Side-chain swaps in a minibinder against a ParB/Spo0J HTH domain-containing protein

Our target is a bacterial ParB/Spo0J HTH domain-containing protein: MYRRRGRGTAISLYDPLPPLPQTPRPVYKNIVAMAVQVREYLVENPQRTQTTAGDHFGVTRARVSQLMTIIESLPDDFISIMKTTEDQSLLKRFSGKHLLRIASINDKERISKTILSLMPDYKPFQDHR

Our starting binder is: SPLEAAIRALERFLERFRRRRERRGGDPEEERRLERGRRRLRRVIRESGDAREIARILLRMLDAGDDDDDDLMSAFLLFASAADDATARNSQ

This is the structural model for those sequences.
């Protein structure tokens, strides 16, 4: 019988260590942050095109067009929250595919309700005392 | 009722979703998490059929997988909309 007070020095035979510090799944990209960077790049110089932005950011022109659609269609306060978030659950929920699907909704109120359903902590009023 | 029809559609979707993932042969840990979500859904359907709770469980399943899933997102949006309709009727 292998019992030690305080579960031994590092490892017991029947009580494995917690997983080492690691993510068991991939780090999700922040599509909104990329879209904001692309828009800033285009605004900085009027001679830049979606093609030159694609070359600069290593994506296709079609991808640049999709990123611009996301920013133009979704609420500004949502864009502001998402562009700096590191919450991997939010980044997974708001993939490029899902963002485009939400952006294709033809009703601003439905877009906002959809975002609230996917991000319950997105509240219009925050208590900041 | 529209909610009962949505629940029947959800049950059909869950079976298609399960079969698709079996053919795919995905990560066993992910499959176990998703199977727990399916069992919880069946329990909620049996006990209450509460659209908001169904939507909440679907969102947890979306979080548990390694890939985004259009069918799971579609099911979530359906029940989130149904829950919003129930809330609007209660607030008139």
């Amino acid at each position: 019988m292998y019992r030690r007070r305080g579960r031994g020095t590092a490892i017991s035979l029947y009580d494995p260590l917690p997983p080492l510090p690691q993510t068991p799944r991939p780090v999700y990209k922040n599509i909104v942050a990329m879209a904001v960077q692309v828009r800033e790049y285009l605004v900085e110089n009027p001679q830049r095109t979606q093609t030159t932005a694609g070359d600069h950011f290593g994506v296709t022109r079609a991808r640049v067009s999709q990123l611009m659609t996301i920013i133009e269609s979704l609420p500004d306060d949502f864009i502001s929250i998402m562009k700096t978030t590191e919450d991997q659950s939010l980044l997974k929920r708001f993939s490029g595919k899902h963002l485009l699907r939400i952006a294709s909704i033809n009703d601003k109120e439905r877009i906002s309700k959809t975002i609230l359903s996917l991000m319950p902590d997105y509240k219009p009023f925050q208590d900041h005392r | 009722s529209p909610l009962e029809a949505a629940i029947r559609a959800l049950e059909r979707f869950l079976e298609r979703f399960r079969r698709r993932r079996e053919r795919r042969g995905g990560d066993p840990e992910e499959e176990r998490r998703l199977e727990r979500g399916r069992r919880r859904l069946r329990r909620v359907i049996r006990e209450s059929g509460d659209a908001r709770e169904i939507a909440r469980i679907l969102l947890r399943m979306l979080d548990a997988g390694d890939d985004d899933d259009d069918d799971l997102m579609s099911a979530f949006l359906l029940f989130a909309s149904a829950a919003d309709d129930a809330t609007a009727r209660n607030s008139q």

Every structure and binding outcome here comes from prediction, and nothing has been measured.

We first evaluate L59Y+D63Y, which hurts predicted binding. In the starting binder's third helix, Leu59 rests against target Arg93, and Asp63 forms a salt bridge with it. With tyrosines there, the binder cannot be placed reliably. Lost charge or added bulk could be responsible, and the starting design remains the incumbent, our best so far.

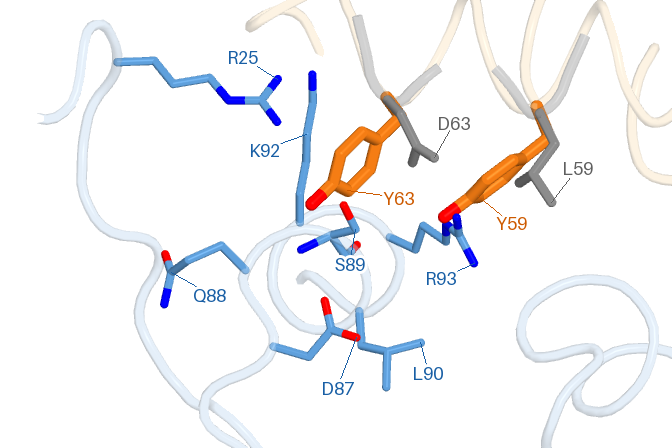
L59Y+D63Y near target Lys92 and Arg93, with old side chains gray, new ones orange and target residues blue. Throughout, dashed lines are the polar contacts of just the one model drawn; the discussion ignores those that don't recur across predictions.

L59D+A64E, compared with the incumbent, produces looser predicted binding. Acids replace the leucine beside target Arg93 and an alanine that grazes target Lys92, and no dependable binding arrangement emerges. Apparently, opposite charge alone is not enough here.

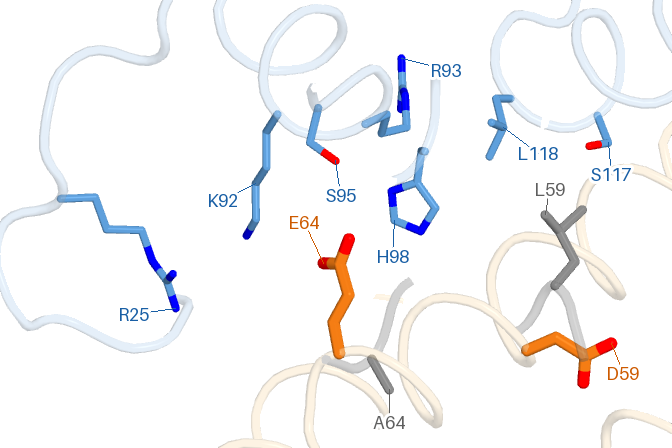
L59D+A64E near target Lys92 and Arg93.

Carrying L59F+D70N+S74Q, the binder is impaired in predicted binding. Besides changing Leu59, we alter the fourth helix, where Asp70 pairs with target Lys97 and Ser74 hydrogen-bonds to target Arg101. The docking becomes uncertain, and we cannot blame any single swap.

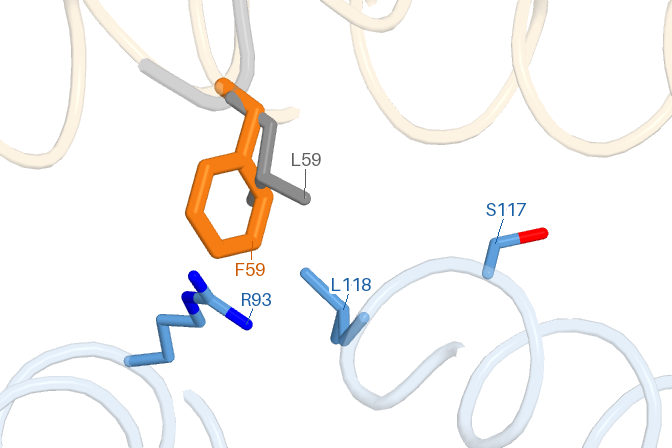
L59F near target Arg93, Ser117 and Leu118.

Next we evaluate M73F+D84N, which helps predicted binding. Binder Met73 lies against target His98 and Leu118; Phe73 keeps both and reaches Ile102, suggesting that a rigid ring fills this patch better. Binder Asn84 settles against target Lys113, which the aspartate only brushed. The binder shifts, and both swaps carry forward.

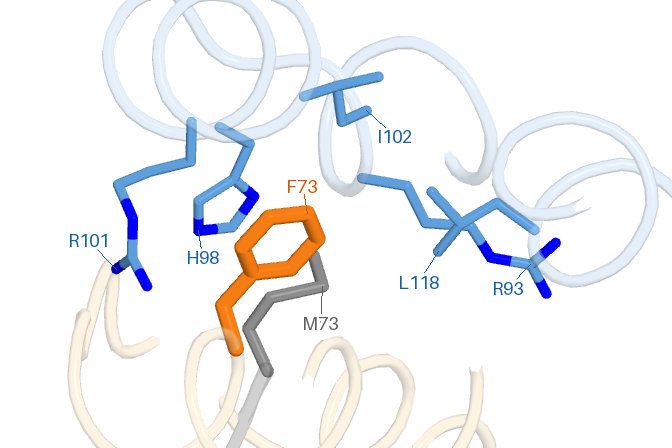
M73F among target His98, Ile102 and Leu118.

D63Y+F73H, set against this new incumbent, produces far looser predicted binding. We remove the acid paired with target Arg93 and put a smaller, more polar ring where phenylalanine met target Ile102 and Leu118. Either could be costly, but the modelled placement is too uncertain to say.

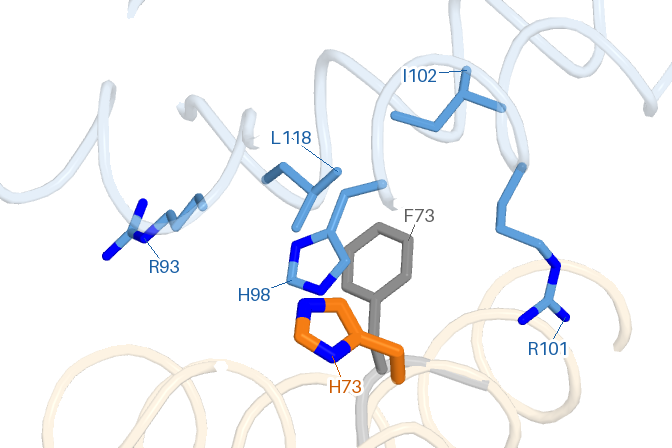
F73H near target His98, Ile102 and Leu118.

Carrying G65M+S74E, the binder is improved in predicted binding. Its loop residue 65 hydrogen-bonds to target Lys92 through the backbone, before and after. Glu74, however, turns serine's hydrogen bond with target Arg101 into a salt bridge, a plausible source of the gain. We keep both swaps.

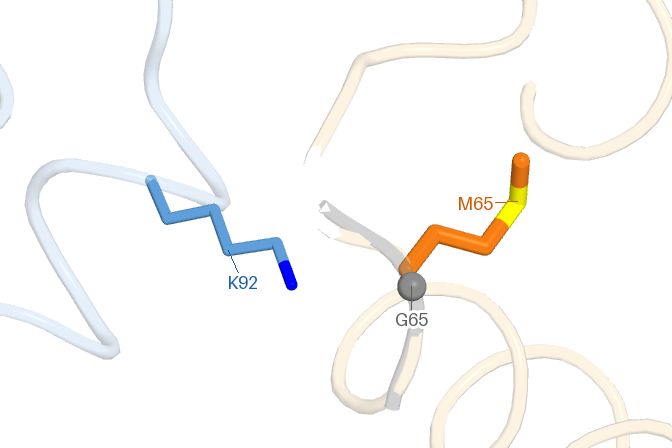
G65M beside target Lys92.

We evaluate F73W+L77I, which hurts predicted binding. Like the phenylalanine, binder Trp73 touches target His98, Arg101, Ile102 and Leu118, and binder residue 77 stays against Arg101. These contacts don't explain the loss, though the larger ring or the differently branched isoleucine may fit less comfortably.

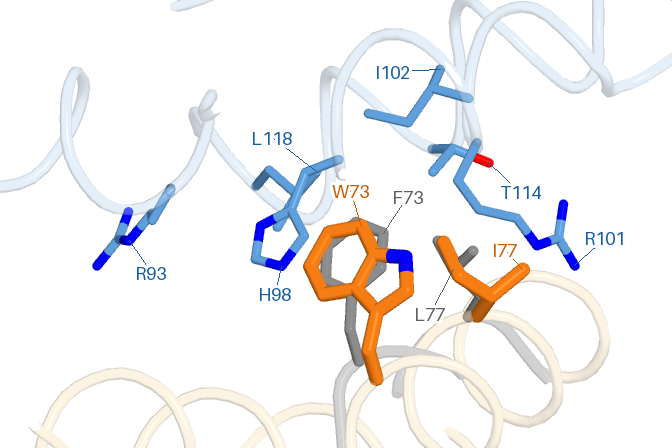
F73W+L77I near target His98, Arg101, Ile102 and Leu118.

D71E, compared with the incumbent, produces tighter predicted binding. Neither acid at this fourth-helix position contacts the target consistently. Elsewhere, binder Asp68 moves its hydrogen bond from target Ser95 to His98, and binder Phe73 loses touch with target Ile102. The benefit may be indirect, and Glu71 stays.

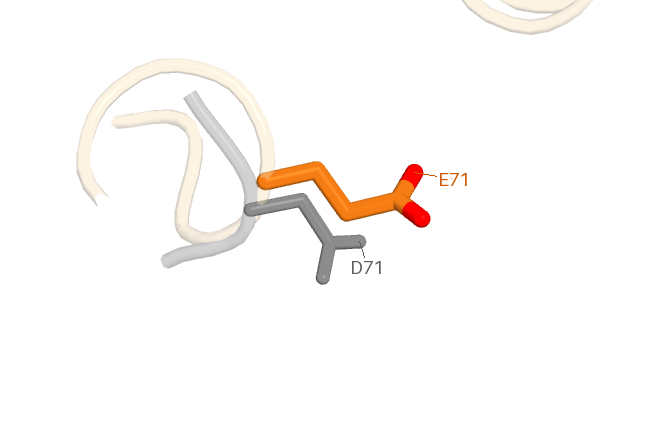
D71E, with no target residue near enough to draw.

With D66S+A80V+A86I, the binder is improved in modelled binding. Its Ala80 only skims target Ser117, whereas the larger valine sits against it. Binder Ser66 gives up a backbone hydrogen bond to target Tyr28, and position 86 has no lasting contact either way. Better packing at 80 is a reasonable guess, and all three carry forward.

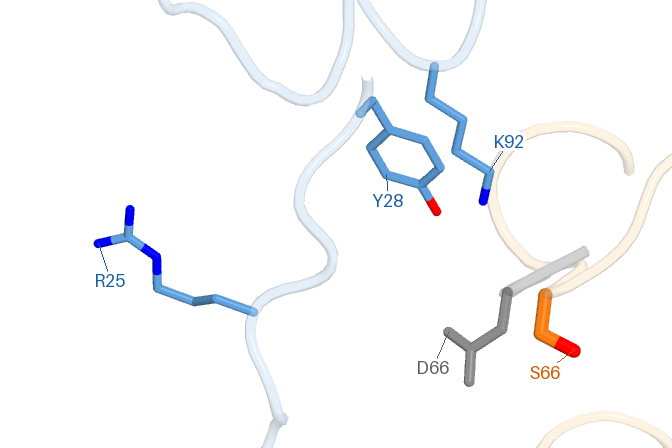
D66S near target Arg25, Tyr28 and Lys92.

Now we evaluate L59F+D63S+N84Q, which greatly hurts predicted binding. Binder Phe59 adds contact with target Leu118, and Gln84 trades target Lys113 for hydrogen bonds to Arg110 and Thr114. But binder Ser63 loses both the salt bridge to target Arg93 and the backbone hydrogen bond to Lys92. That loss may outweigh everything gained.

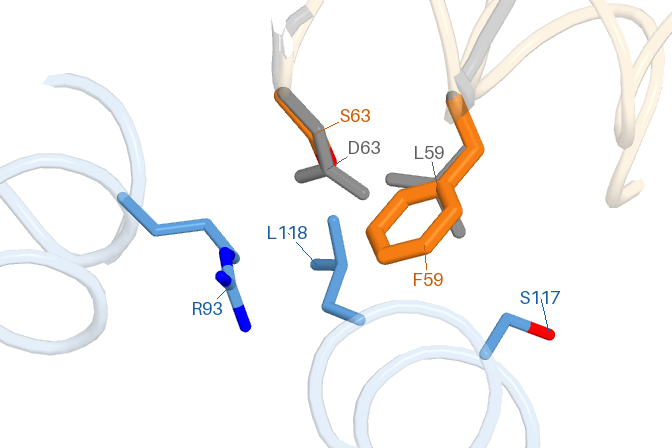
L59F+D63S near target Arg93, Ser117 and Leu118.

L62M+T87E produces tighter predicted binding than the incumbent. Binder Leu62 grazes target Lys92, and methionine also brushes His98, while binder position 87 has no steady partner before or after. A hydrogen bond appears between binder Arg52 and target Ser117. The cause of the gain is unclear, but both swaps stay.

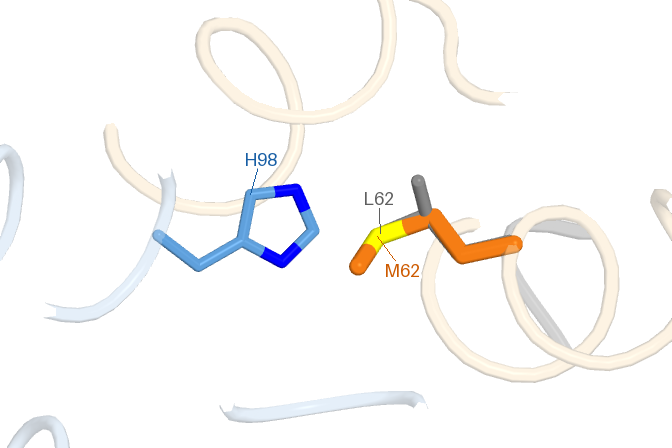
L62M beside target His98.

Carrying E74K+L77E, the binder is severely impaired in predicted binding. Its salt bridge to target Arg101 moves from position 74 to 77, so why the loss? Lys74 now puts a positive charge against that arginine, and the leucine's nonpolar contact with it is gone. A relocated bridge apparently cannot compensate.

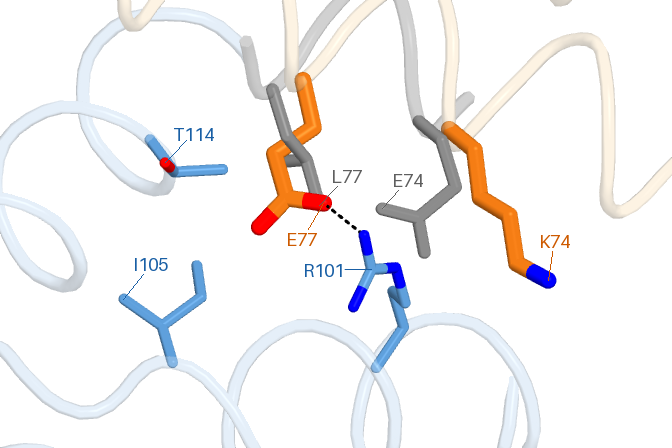
E74K+L77E near target Arg101, Ile105 and Thr114.

We evaluate F73Y+L77Y, which hurts predicted binding. Binder Tyr73 leaves target Ile102 and meets Lys97, while binder Tyr77 reaches beyond target Arg101 to Ile102 and Thr114 and hydrogen-bonds to His98. Meanwhile, binder Asp68 loses its bond to His98, and binder Phe76 loses target Ser117. The tyrosines may be displacing better interactions.

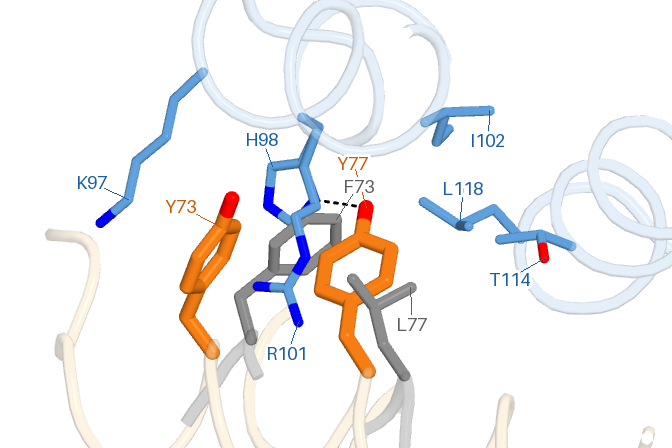
F73Y+L77Y near target Lys97, His98, Arg101 and Ile102.

F73M alone, compared with the incumbent, produces far looser predicted binding. The binder shifts, and its methionine keeps target His98 but exchanges Arg101 and Ile102 for Arg93 and Leu118. This reversal isolates the value of Phe73, whose flat ring probably seats the helix better than a flexible chain can.

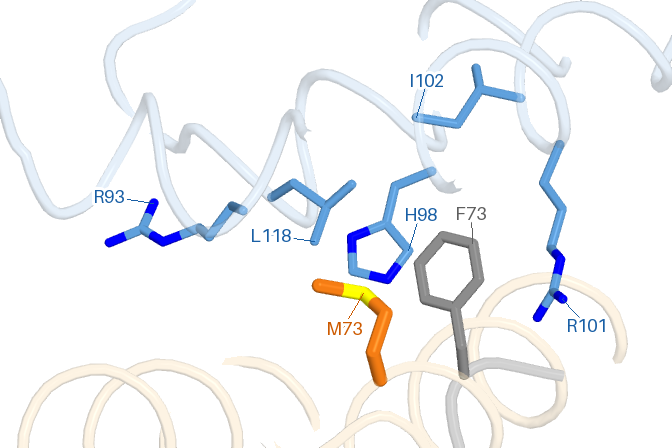
F73M among target Arg93, His98, Arg101, Ile102 and Leu118.

With R33E+S48T+E74S, the binder is greatly impaired in predicted binding. Its positions 33 and 48 make no persistent target contact in either form. Ser74 reduces the salt bridge with target Arg101 to a hydrogen bond, making the lost charge our likeliest explanation.

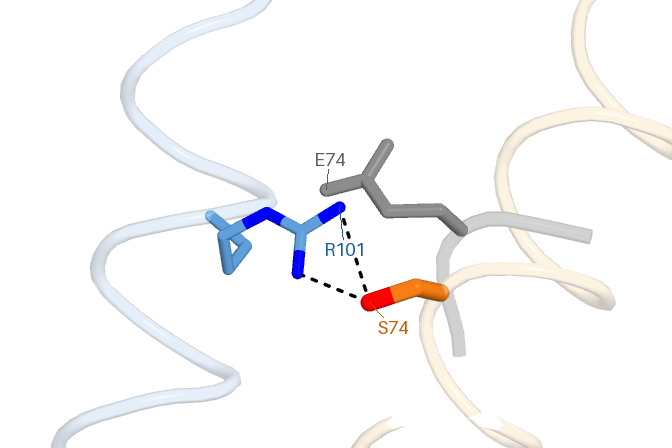
E74S beside target Arg101.

We evaluate L59N+L77W+D85G, which sharply hurts predicted binding. The incumbent's leucines lie against target Arg93 and Arg101, and its Asp85 pairs with target Arg110. The variant has no trustworthy docked position. Polarity at 59, bulk at 77, or an uncharged, helix-weakening glycine at 85 could each contribute.

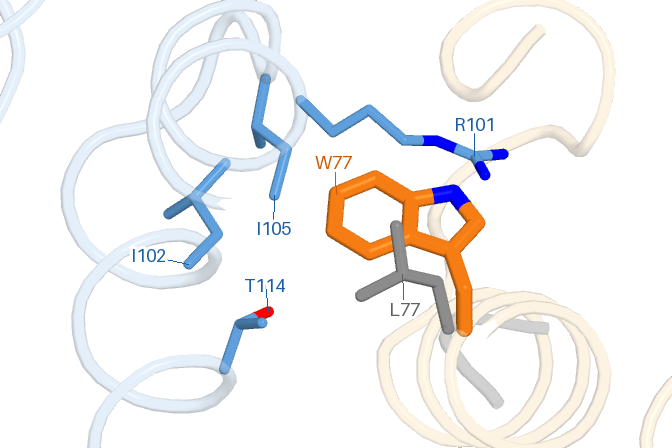
L77W near target Arg101, Ile102, Ile105 and Thr114.

M62Q+N84H, compared with the incumbent, produces roughly equivalent predicted binding. Binder residue 62 still only brushes target Lys92 and His98. Binder His84 keeps asparagine's contact with target Lys113 and adds Glu109 and Arg110, without evident benefit, so the incumbent stands.

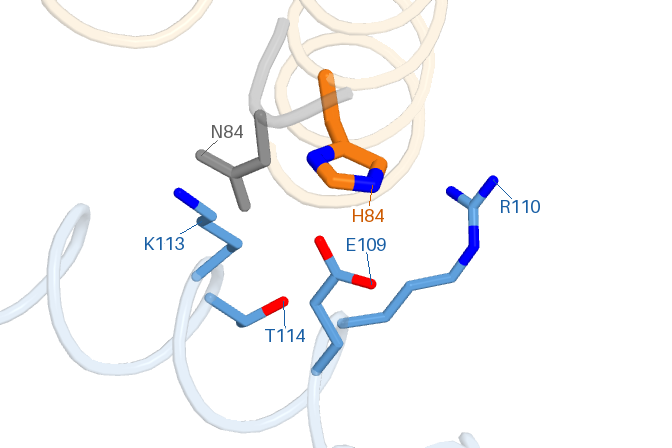
N84H near target Glu109, Arg110 and Lys113.

Our best design therefore carries L62M+G65M+D66S+D71E+M73F+S74E+A80V+D84N+A86I+T87E. It is predicted to bind far better than the start, with a confidently modelled interface.

Its sequence is: SPLEAAIRALERFLERFRRRRERRGGDPEEERRLERGRRRLRRVIRESGDAREIARILLRMMDAMSDDDDELFEAFLLFVSAANDIEARNSQ

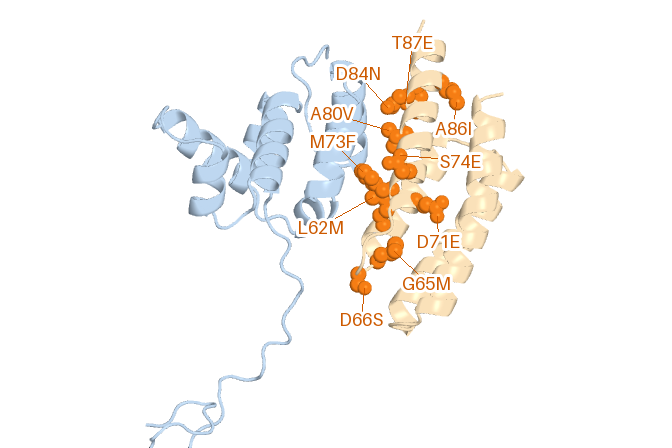
The final complex, with the target pale blue, the binder pale orange and side chains that differ from the start as orange spheres.

So what does this target want? The predictions favor a nonpolar center with acids placed to meet the target's basic side chains. At the center, binder Phe73 lies against target His98, Arg101 and Ile102, supported by binder Phe76, Leu77 and Val80. Around it, binder Asp63, Asp70, Glu74 and Asp85 pair with target Arg93, Lys97, Arg101 and Arg110, respectively. Leucine remains the choice at binder position 59, while 62 and 84 appear more tolerant.

The clearest thing to avoid is methionine in place of Phe73. The predictions also disfavor other rings there, replacing Leu59 or Leu77, and removing those paired acids, although that evidence comes from combined swaps. They favor keeping this fit and these charge pairs over simply touching more of the target.